Interviewer: What surface does this minibinder cover?

Designer: A mostly helical face of a HEPN domain-containing protein from Hyphomicrobiales, where small alanines lie among charged and polar side chains. The structures and binding effects are all computed, not measured.

Interviewer: The target sequence is MARTGSTKKKDATYISGRLTVARAYLKEARNSNDWADPGDIGNPSISAVKNCAIAYADALTAKYRGEINQGDHSAVVKLLRAALGKELPNRQEANLKALLDQKDEVQYGSRSKTRDDAERALERLEELVTWAEAQLLK

The 69-residue binder starts as SPLTFLEIVDAANRVDDFLKAQGGDPKEIDAVFNELMDAYEEDPDFDEEDLREILRRNGFSEEDIEEVL

Modelled complex:
């Protein structure tokens, strides 16, 4: 029996909702970076970057596999690779891993993240977003 | 001193951006990125000299390496 229209609509509604959240985090990350003074700590901007990346990954996972990540951020990269297979560029997988691996330095670090750290994280996020938005239009 | 994961990913992205700016073939650019990440994963002591050596093998001049890194 073919997949019903109601299932397809639920997937699209979830994806649209996650994208709305992702774009809100993207705006927050950009604003935080734009308003930072030289010497400011980068921890708030990096947090917004990570949340943005997670939300985009969740939207893609739902689109390509119909699977909803139930808040397990440690599984984000694994689920995305499973959903996209070879369509996930290794570069984007590495960037996502790098963005997510900063959690200890943001939350428990003995050293604050610099504004330069946040700016680099935003650069990697912008590349991920460009790719992810293109994938979501297919 | 060995490179951290974040350092190698940043370097690999800088290399990727440089090759794209030079009009490189996307498949060859991806191959260089993968070579860097594979070398890092296989060698716990992977450092900047190892990174530079990979770039030389891929045709980077010393001037190019200094611009990228």
């Amino acid at each position: 029996m073919a997949r019903t229209g109601s299932t397809k609509k639920k997937d699209a509604t979830y994806i649209s909702g996650r994208l709305t959240v992702a774009r809100a985090y993207l705006k927050e990350a950009r604003n935080s970076n734009d308003w930072a003074d030289p010497g400011d700590i980068g921890n708030p901007s990096i947090s917004a970057v990570k949340n943005c990346a997670i939300a985009y990954a969740d939207a893609l996972t739902a689109k390509y596999r119909g699977e909803i990540n139930q808040g397990d951020h440690s599984a984000v990269v694994k689920l995305l690779r499973a959903a996209l297979g070879k369509e996930l560029p290794n570069r984007q997988e590495a960037n996502l891993k790098a963005l997510l691996d900063q959690k200890d330095e943001v939350q428990y670090g003995s050293r604050s993240k610099t504004r330069d750290d946040a700016e680099r994280a935003l650069e990697r996020l912008e590349e991920l977003v460009t790719w992810a938005e293109a994938q979501l239009l297919k | 001193s060995p490179l951290t994961f974040l350092e190698i990913v940043d370097a690999a992205n800088r290399v990727d951006d440089f090759l794209k700016a030079q009009g490189g073939d996307p498949k060859e650019i991806d191959a260089v990125f993968n070579e860097l990440m594979d070398a890092y994963e296989e060698d716990p002591d992977f450092d900047e000299e190892d990174l530079r050596e990979i770039l030389r093998r891929n045709g980077f001049s010393e001037e190019d390496i200094e611009e990228v890194l």

Each step is compared with the best design so far, the reference. Predict what swapping binder asparagine 34 to glutamine, in helix 2, does to complex formation.

Designer: The start has no reliable bound position, so Asn34 has no contacts to describe. Complex formation is predicted to be favoured, and this becomes the reference. Gln34 hydrogen-bonds to target Asn90, perhaps because its extra methylene gives the amide enough reach.

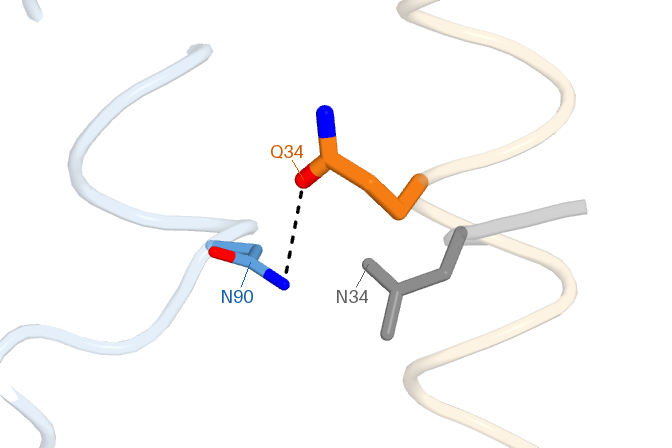
Asparagine 34 to glutamine beside target Asn90, with the old side chain gray, the new one orange and target residues blue. Throughout, dashed lines are the polar contacts of just the one model drawn; a bond that most other predictions lack is treated as absent in the text.

Interviewer: In helix 1, asparagine 13 to tyrosine replaces a residue that hydrogen-bonds to target Arg91, Asn95 and Glu127. Is the variant predicted to bind more strongly?

Designer: No, far more weakly, with no dependable placement. A bulky ring probably cannot fit where the small amide links those polar groups.

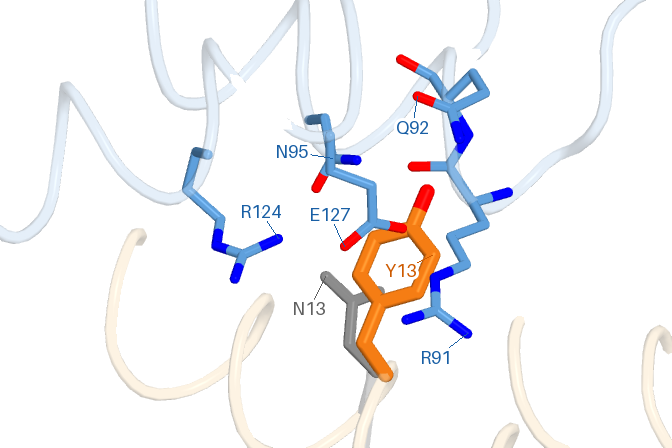
Asparagine 13 to tyrosine, overlaid on the earlier pose near target Arg91, Asn95 and Glu127.

Interviewer: Binder Asp10, in helix 1, forms a salt bridge with target Arg124 but lies near Glu123. Gain, loss or no change from aspartate 10 to threonine?

Designer: A predicted gain, and it is kept. Thr10 hydrogen-bonds to target Arg124, and binder Asn13 now rests against that arginine, although contacts with target Ala94, Lys97 and Ala98 are lost. Removing repulsion from Glu123 plausibly outweighs those losses.

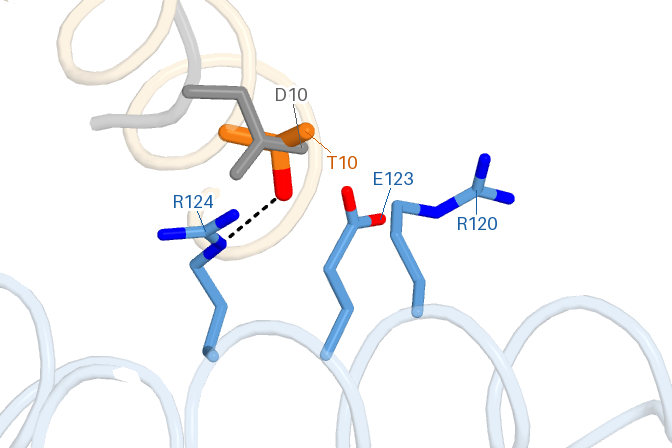
Aspartate 10 to threonine, with target Arg120, Glu123 and Arg124.

Interviewer: Further along, binder Asp17 pairs with target Arg91 and lies near Glu127. Should I expect aspartate 17 to asparagine to leave binding intact, or change it?

Designer: The prediction is a change much for the worse, without a credible bound arrangement. This reference may depend on that salt bridge, despite the neighbouring acid.

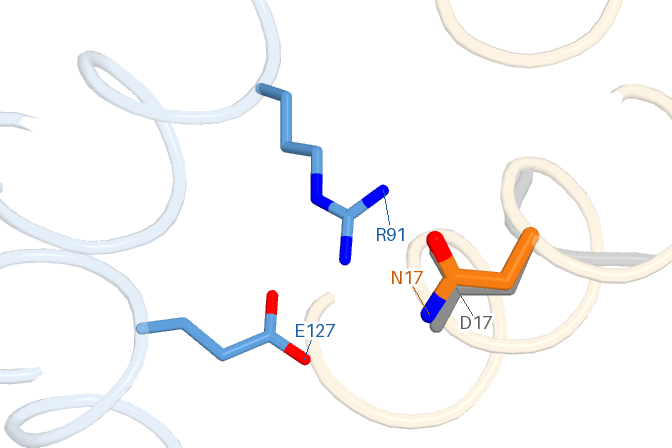
Aspartate 17 to asparagine, overlaid on the earlier pose beside target Arg91 and Glu127.

Interviewer: Assume threonine 4 to serine and glutamine 34 to asparagine together. Thr4, in a binder loop, grazes target Asp104, and Gln34 bonds to target Asn90. Is binding predicted to drop?

Designer: Yes, it is predicted to drop. Ser4 makes a backbone hydrogen bond with target Tyr108, but binder positions 34 and 30 both lose their hydrogen bonds to Asn90. Either swap could be responsible.

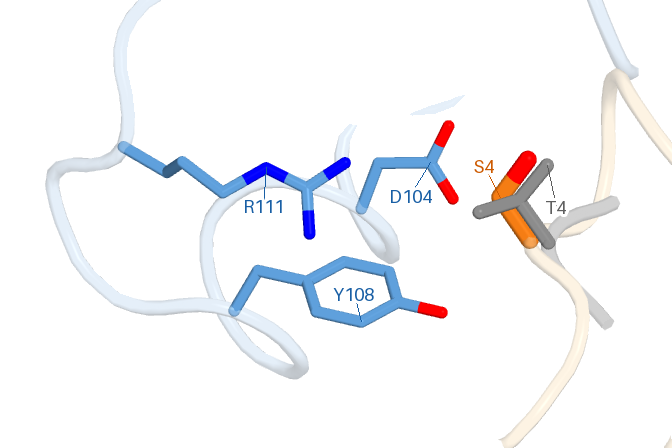
Threonine 4 to serine, with target Asp104, Tyr108 and Arg111.

Interviewer: Predict the effect of threonine 4 to serine with phenylalanine 5 to tyrosine.

Designer: Thr4 skims target Asp104, while Phe5, in helix 1, lies against target Lys97 and Ala98 and has a backbone hydrogen bond to Asp104. Complex formation is predicted to be disfavoured. Ser4 still skims Asp104, and Tyr5 keeps the old contacts while adding target Lys103, so the contacts don't explain the decline.

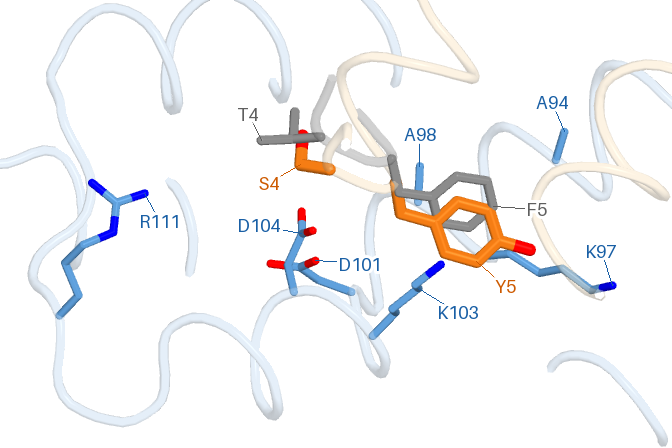
Phenylalanine 5 to tyrosine and threonine 4 to serine, near target Lys97, Ala98, Lys103 and Asp104.

Interviewer: Take glutamine 34 to asparagine alone, shortening the partner of target Asn90. Is that a stronger binder in the predictions?

Designer: No, it is predicted to be weaker. Asn34 hardly reaches Asn90, and binder Asp30 and Phe33 lose their contacts with it too. The longer amide seems to help seat helix 2 in this reference.

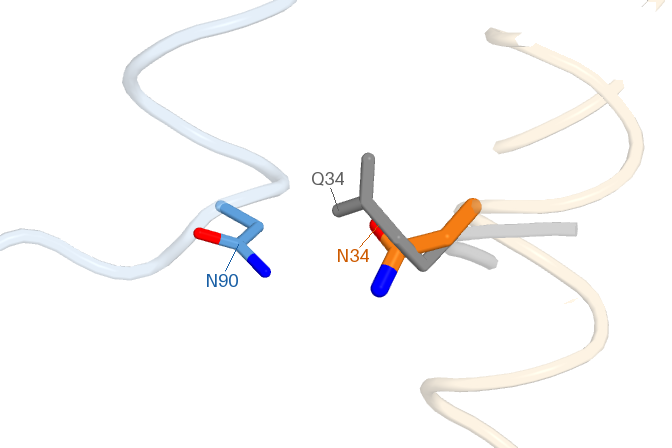
Glutamine 34 to asparagine, beside target Asn90.

Interviewer: Gain, loss or no change from phenylalanine 5 to tyrosine with aspartate 17 to asparagine? Phe5 contacts target Lys97, Ala98 and Asp104, and Asp17 pairs with target Arg91.

Designer: A predicted gain, and both carry forward. Tyr5 adds packing against target Lys103, and Asn17 hydrogen-bonds to target Glu127 where like charges previously met. Asn17 alone does badly, and Tyr5 with Ser4 also loses, so the benefit appears to depend on the combination. Perhaps a better grip at the start of helix 1 makes the salt bridge dispensable.

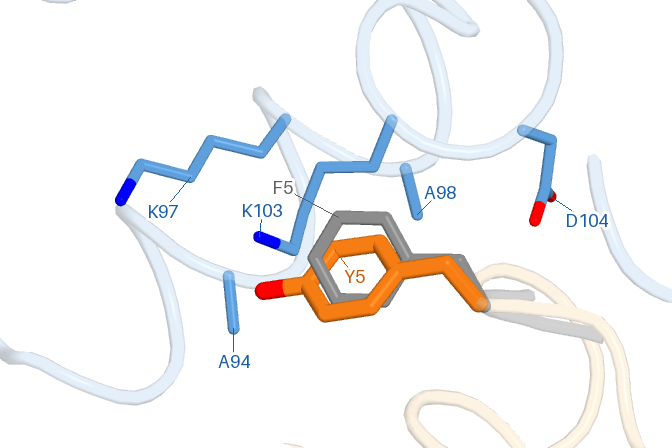
Phenylalanine 5 to tyrosine, with target Lys97, Ala98, Lys103 and Asp104.

Interviewer: Should I expect valine 15 to alanine with tyrosine 40 to histidine to leave binding intact, or change it?

Designer: Val15, in helix 1, has no lasting target contact, and Tyr40, in helix 2, only brushes target Asp104 and Tyr108. Predicted binding changes for the better, and both join the reference. Neither new residue touches the target consistently, so the contacts offer no explanation, and neither swap can be credited alone.

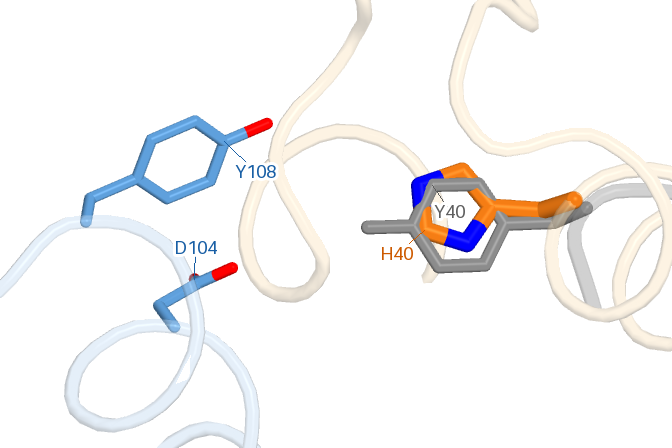
Tyrosine 40 to histidine, with target Asp104 and Tyr108.

Interviewer: Assume aspartate 16 to alanine, in helix 1. Asp16 leans on target Arg91 and forms a salt bridge with it. Is binding predicted to drop?

Designer: Yes, steeply, and the binder has no trustworthy placement. A methyl group cannot pair with arginine, which may matter especially now that binder position 17 is neutral.

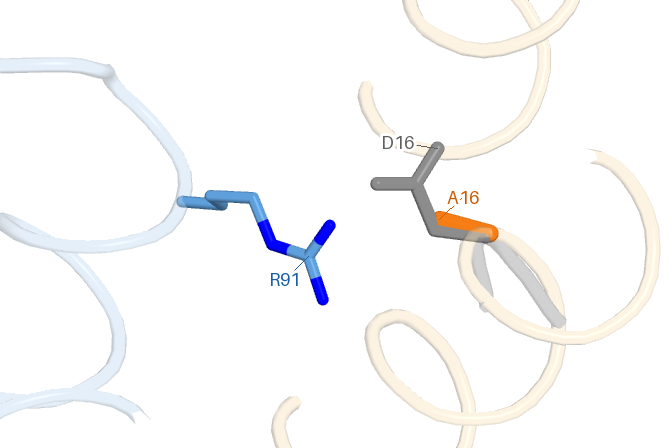
Aspartate 16 to alanine, overlaid on the earlier pose beside target Arg91.

Interviewer: Binder Thr10 now rests on target Arg120 and hydrogen-bonds to Arg124. Predict the outcome of threonine 10 to aspartate.

Designer: Complex formation is predicted to be strongly disfavoured, with no convincing docked position. Restoring a negative charge near target Glu123 is a likely cause, though an earlier reference does dock with Asp10, so the surrounding sequence matters.

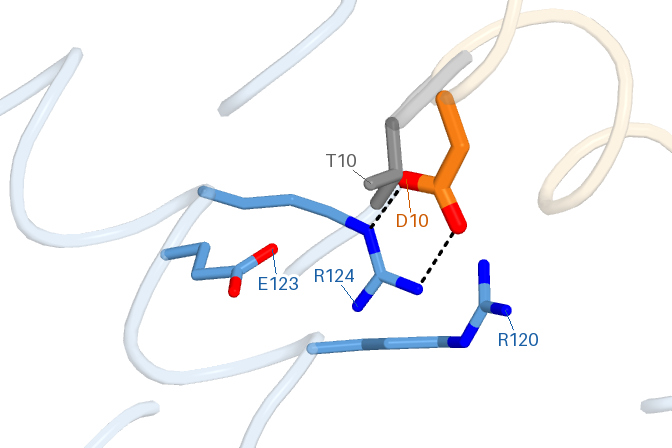
Threonine 10 to aspartate, with target Arg120, Glu123 and Arg124.

Interviewer: Do valine 9 to glutamate and glutamine 34 to threonine make a stronger predicted binder?

Designer: Val9, in helix 1, nestles against target Ala94, Asn95 and Ala98, while Gln34 by now only grazes target Asn90. The variant is predicted to be far weaker and cannot be placed reliably. Burying a charge against alanines is probably costly, but that swap isn't isolated.

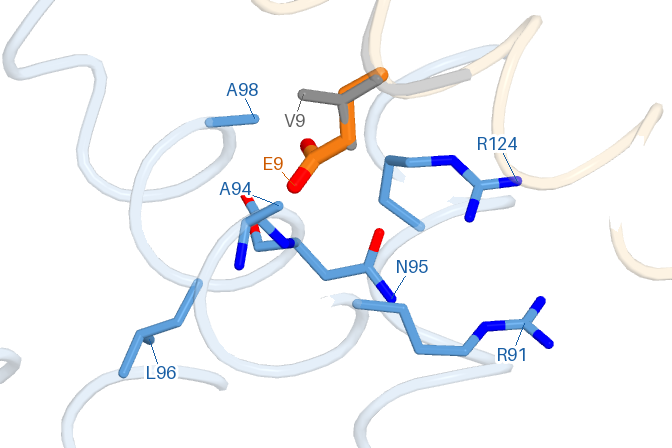
Valine 9 to glutamate, overlaid on the earlier pose near target Ala94, Asn95 and Ala98.

Interviewer: Gain, loss or no change from tyrosine 5 to aspartate with threonine 10 to glutamine? Tyr5 contacts target Lys97, Ala98, Lys103 and Asp104, and Thr10 meets target Arg120 and Arg124.

Designer: A large predicted loss, leaving the bound arrangement uncertain. Asp5 would trade ring packing for an acid near Asp104, and Gln10 may be too long for its site. Either or both could matter.

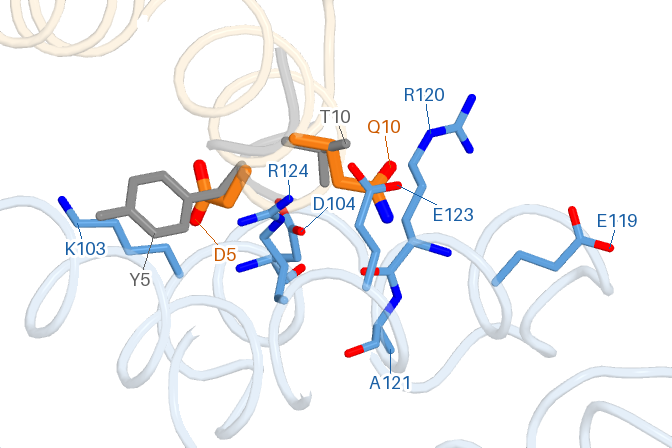
Tyrosine 5 to aspartate and threonine 10 to glutamine, overlaid on the earlier pose near target Lys103, Asp104, Arg120 and Arg124.

Interviewer: Binder Thr4 now sits against target Tyr108. Should threonine 4 to serine alone leave binding intact, or change it?

Designer: It is predicted to leave binding about intact, and the reference stays. Ser4 lightly touches target Asp104 and Tyr108, while binder Leu3 gains a backbone hydrogen bond to Tyr108, possibly offsetting the lost packing.

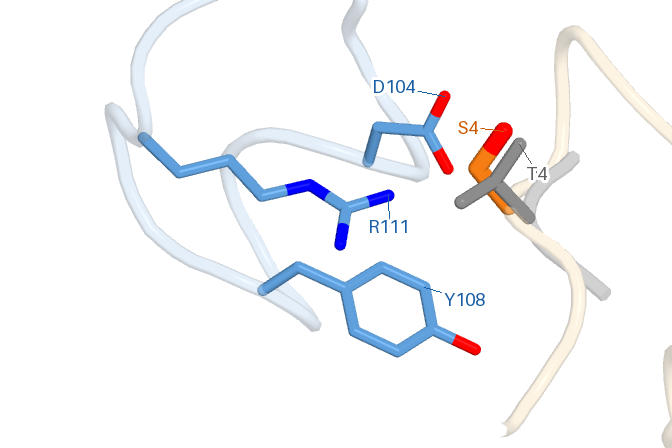
Threonine 4 to serine, near target Asp104, Tyr108 and Arg111.

Interviewer: Assume glutamine 34 to asparagine in this reference, where Gln34 just brushes target Asn90. Is binding predicted to drop?

Designer: No, it is predicted to stay roughly level, and Gln34 remains. Asn34 makes no persistent target contact. Unlike before, there is no hydrogen bond to lose, which probably explains the tolerance.

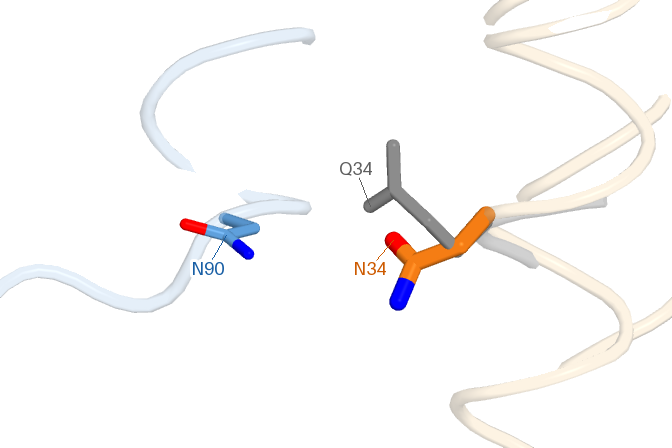
Glutamine 34 to asparagine, with target Asn90.

Interviewer: Predict the outcome of tyrosine 5 to methionine with threonine 10 to serine. The ring covers target Lys97, Ala98 and Lys103, and the threonine meets target Arg120 and Arg124.

Designer: Complex formation is predicted to be strongly disfavoured, although the binder still docks. Met5 touches target Asp101 instead of Lys103, and Ser10 keeps Arg120 but loses the bond to Arg124. Binder Leu6 loses its backbone bond to target Asp104, and binder Glu7 its salt bridge with Arg120. Together the swaps seem to loosen this end of helix 1.

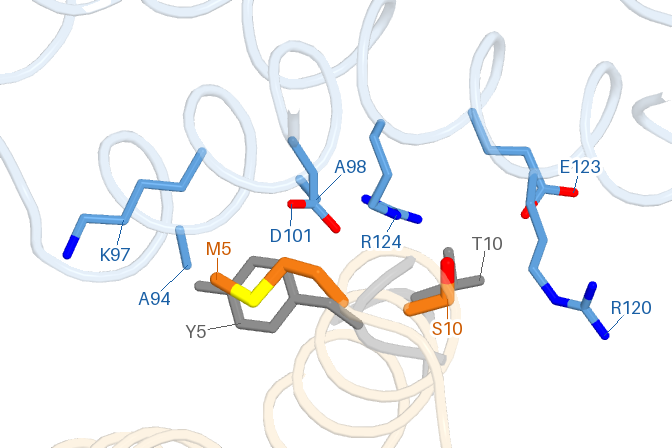
Tyrosine 5 to methionine and threonine 10 to serine, with target Lys97, Ala98, Asp101, Arg120 and Arg124.

Interviewer: Binder Asn17 hydrogen-bonds to target Arg91 and Glu127. Is asparagine 17 to arginine expected to give a stronger binder?

Designer: No, a weaker one is predicted. Arg17 forms salt bridges with target Glu123 and Glu127 but approaches the positive Arg124. Binder Val9 and Asn13 lose contacts with target Asn95, and binder Asp16 loses packing against Arg91. Repulsion and disturbed neighbours may outweigh the new pairings.

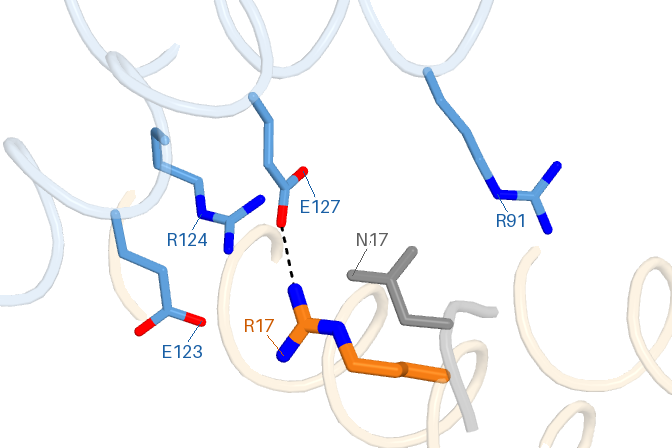
Asparagine 17 to arginine, with target Arg91, Glu123, Arg124 and Glu127.

Interviewer: Gain, loss or no change from leucine 6 to methionine with threonine 10 to aspartate?

Designer: Leu6, in helix 1, fits against target Asp117, Arg120 and Ala121 and has a backbone bond to Asp104; Thr10 contacts target Arg120 and Arg124. A large loss is predicted, with no reliable docking. Asp10 alone does likewise, so this says little about methionine.

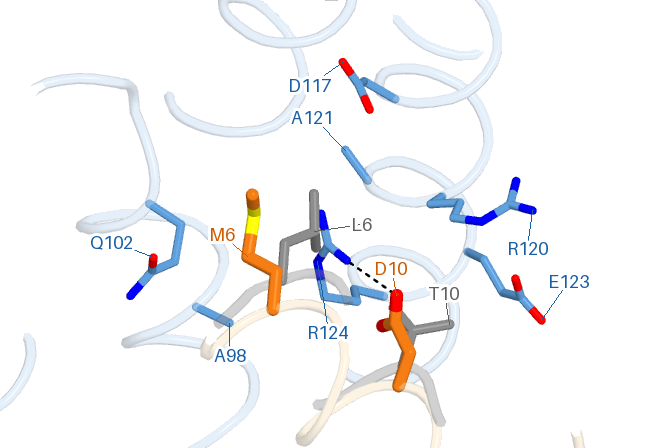
Leucine 6 to methionine and threonine 10 to aspartate, near target Asp117, Arg120, Ala121, Glu123 and Arg124.

Interviewer: Which design comes out best?

Designer: The reference from step nine, predicted to bind far better than the start, with a confidently modelled interface. It carries phenylalanine 5 to tyrosine, aspartate 10 to threonine, valine 15 to alanine, aspartate 17 to asparagine, asparagine 34 to glutamine and tyrosine 40 to histidine.

Its sequence is SPLTYLEIVTAANRADNFLKAQGGDPKEIDAVFQELMDAHEEDPDFDEEDLREILRRNGFSEEDIEEVL

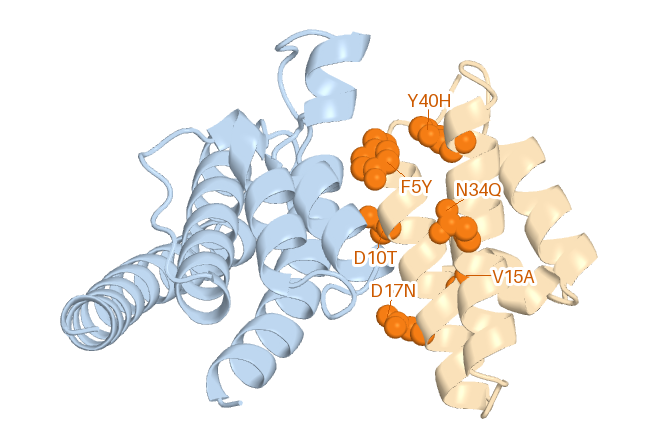
The whole final complex, with the target pale blue, the binder pale orange and side chains that differ from the start as orange spheres.

Interviewer: What does this target want from a binder?

Designer: The predictions favour an interface carried by helix 1. Near its start, the best design has aromatic Tyr5 against target Lys97, Ala98 and Lys103, with nonpolar Leu6 and Val9 over the target's alanines. Further along, they favour compact, neutral hydrogen-bonding residues: Thr10 for target Arg124, Asn13 for target Arg91 and Asn95, and, when Tyr5 is present, Asn17 between target Arg91 and Glu127. Acidic Asp16 supplies the charge partner for Arg91.

Binder Glu7, Arg14 and Glu41 add salt bridges to target Arg120, Glu123 and Lys103 respectively, and binder Phe33 lies against target Arg91 and Ala94, though no swap tests these. Binder positions 4 and 34 each tolerate a slightly shorter side chain in the final design.

On the binder, the predictions argue against an acid at 10, a bulky ring at 13, removing the acid at 16 and arginine at 17. Acids at 5 and 9 also look unfavourable, though that evidence comes only from paired swaps.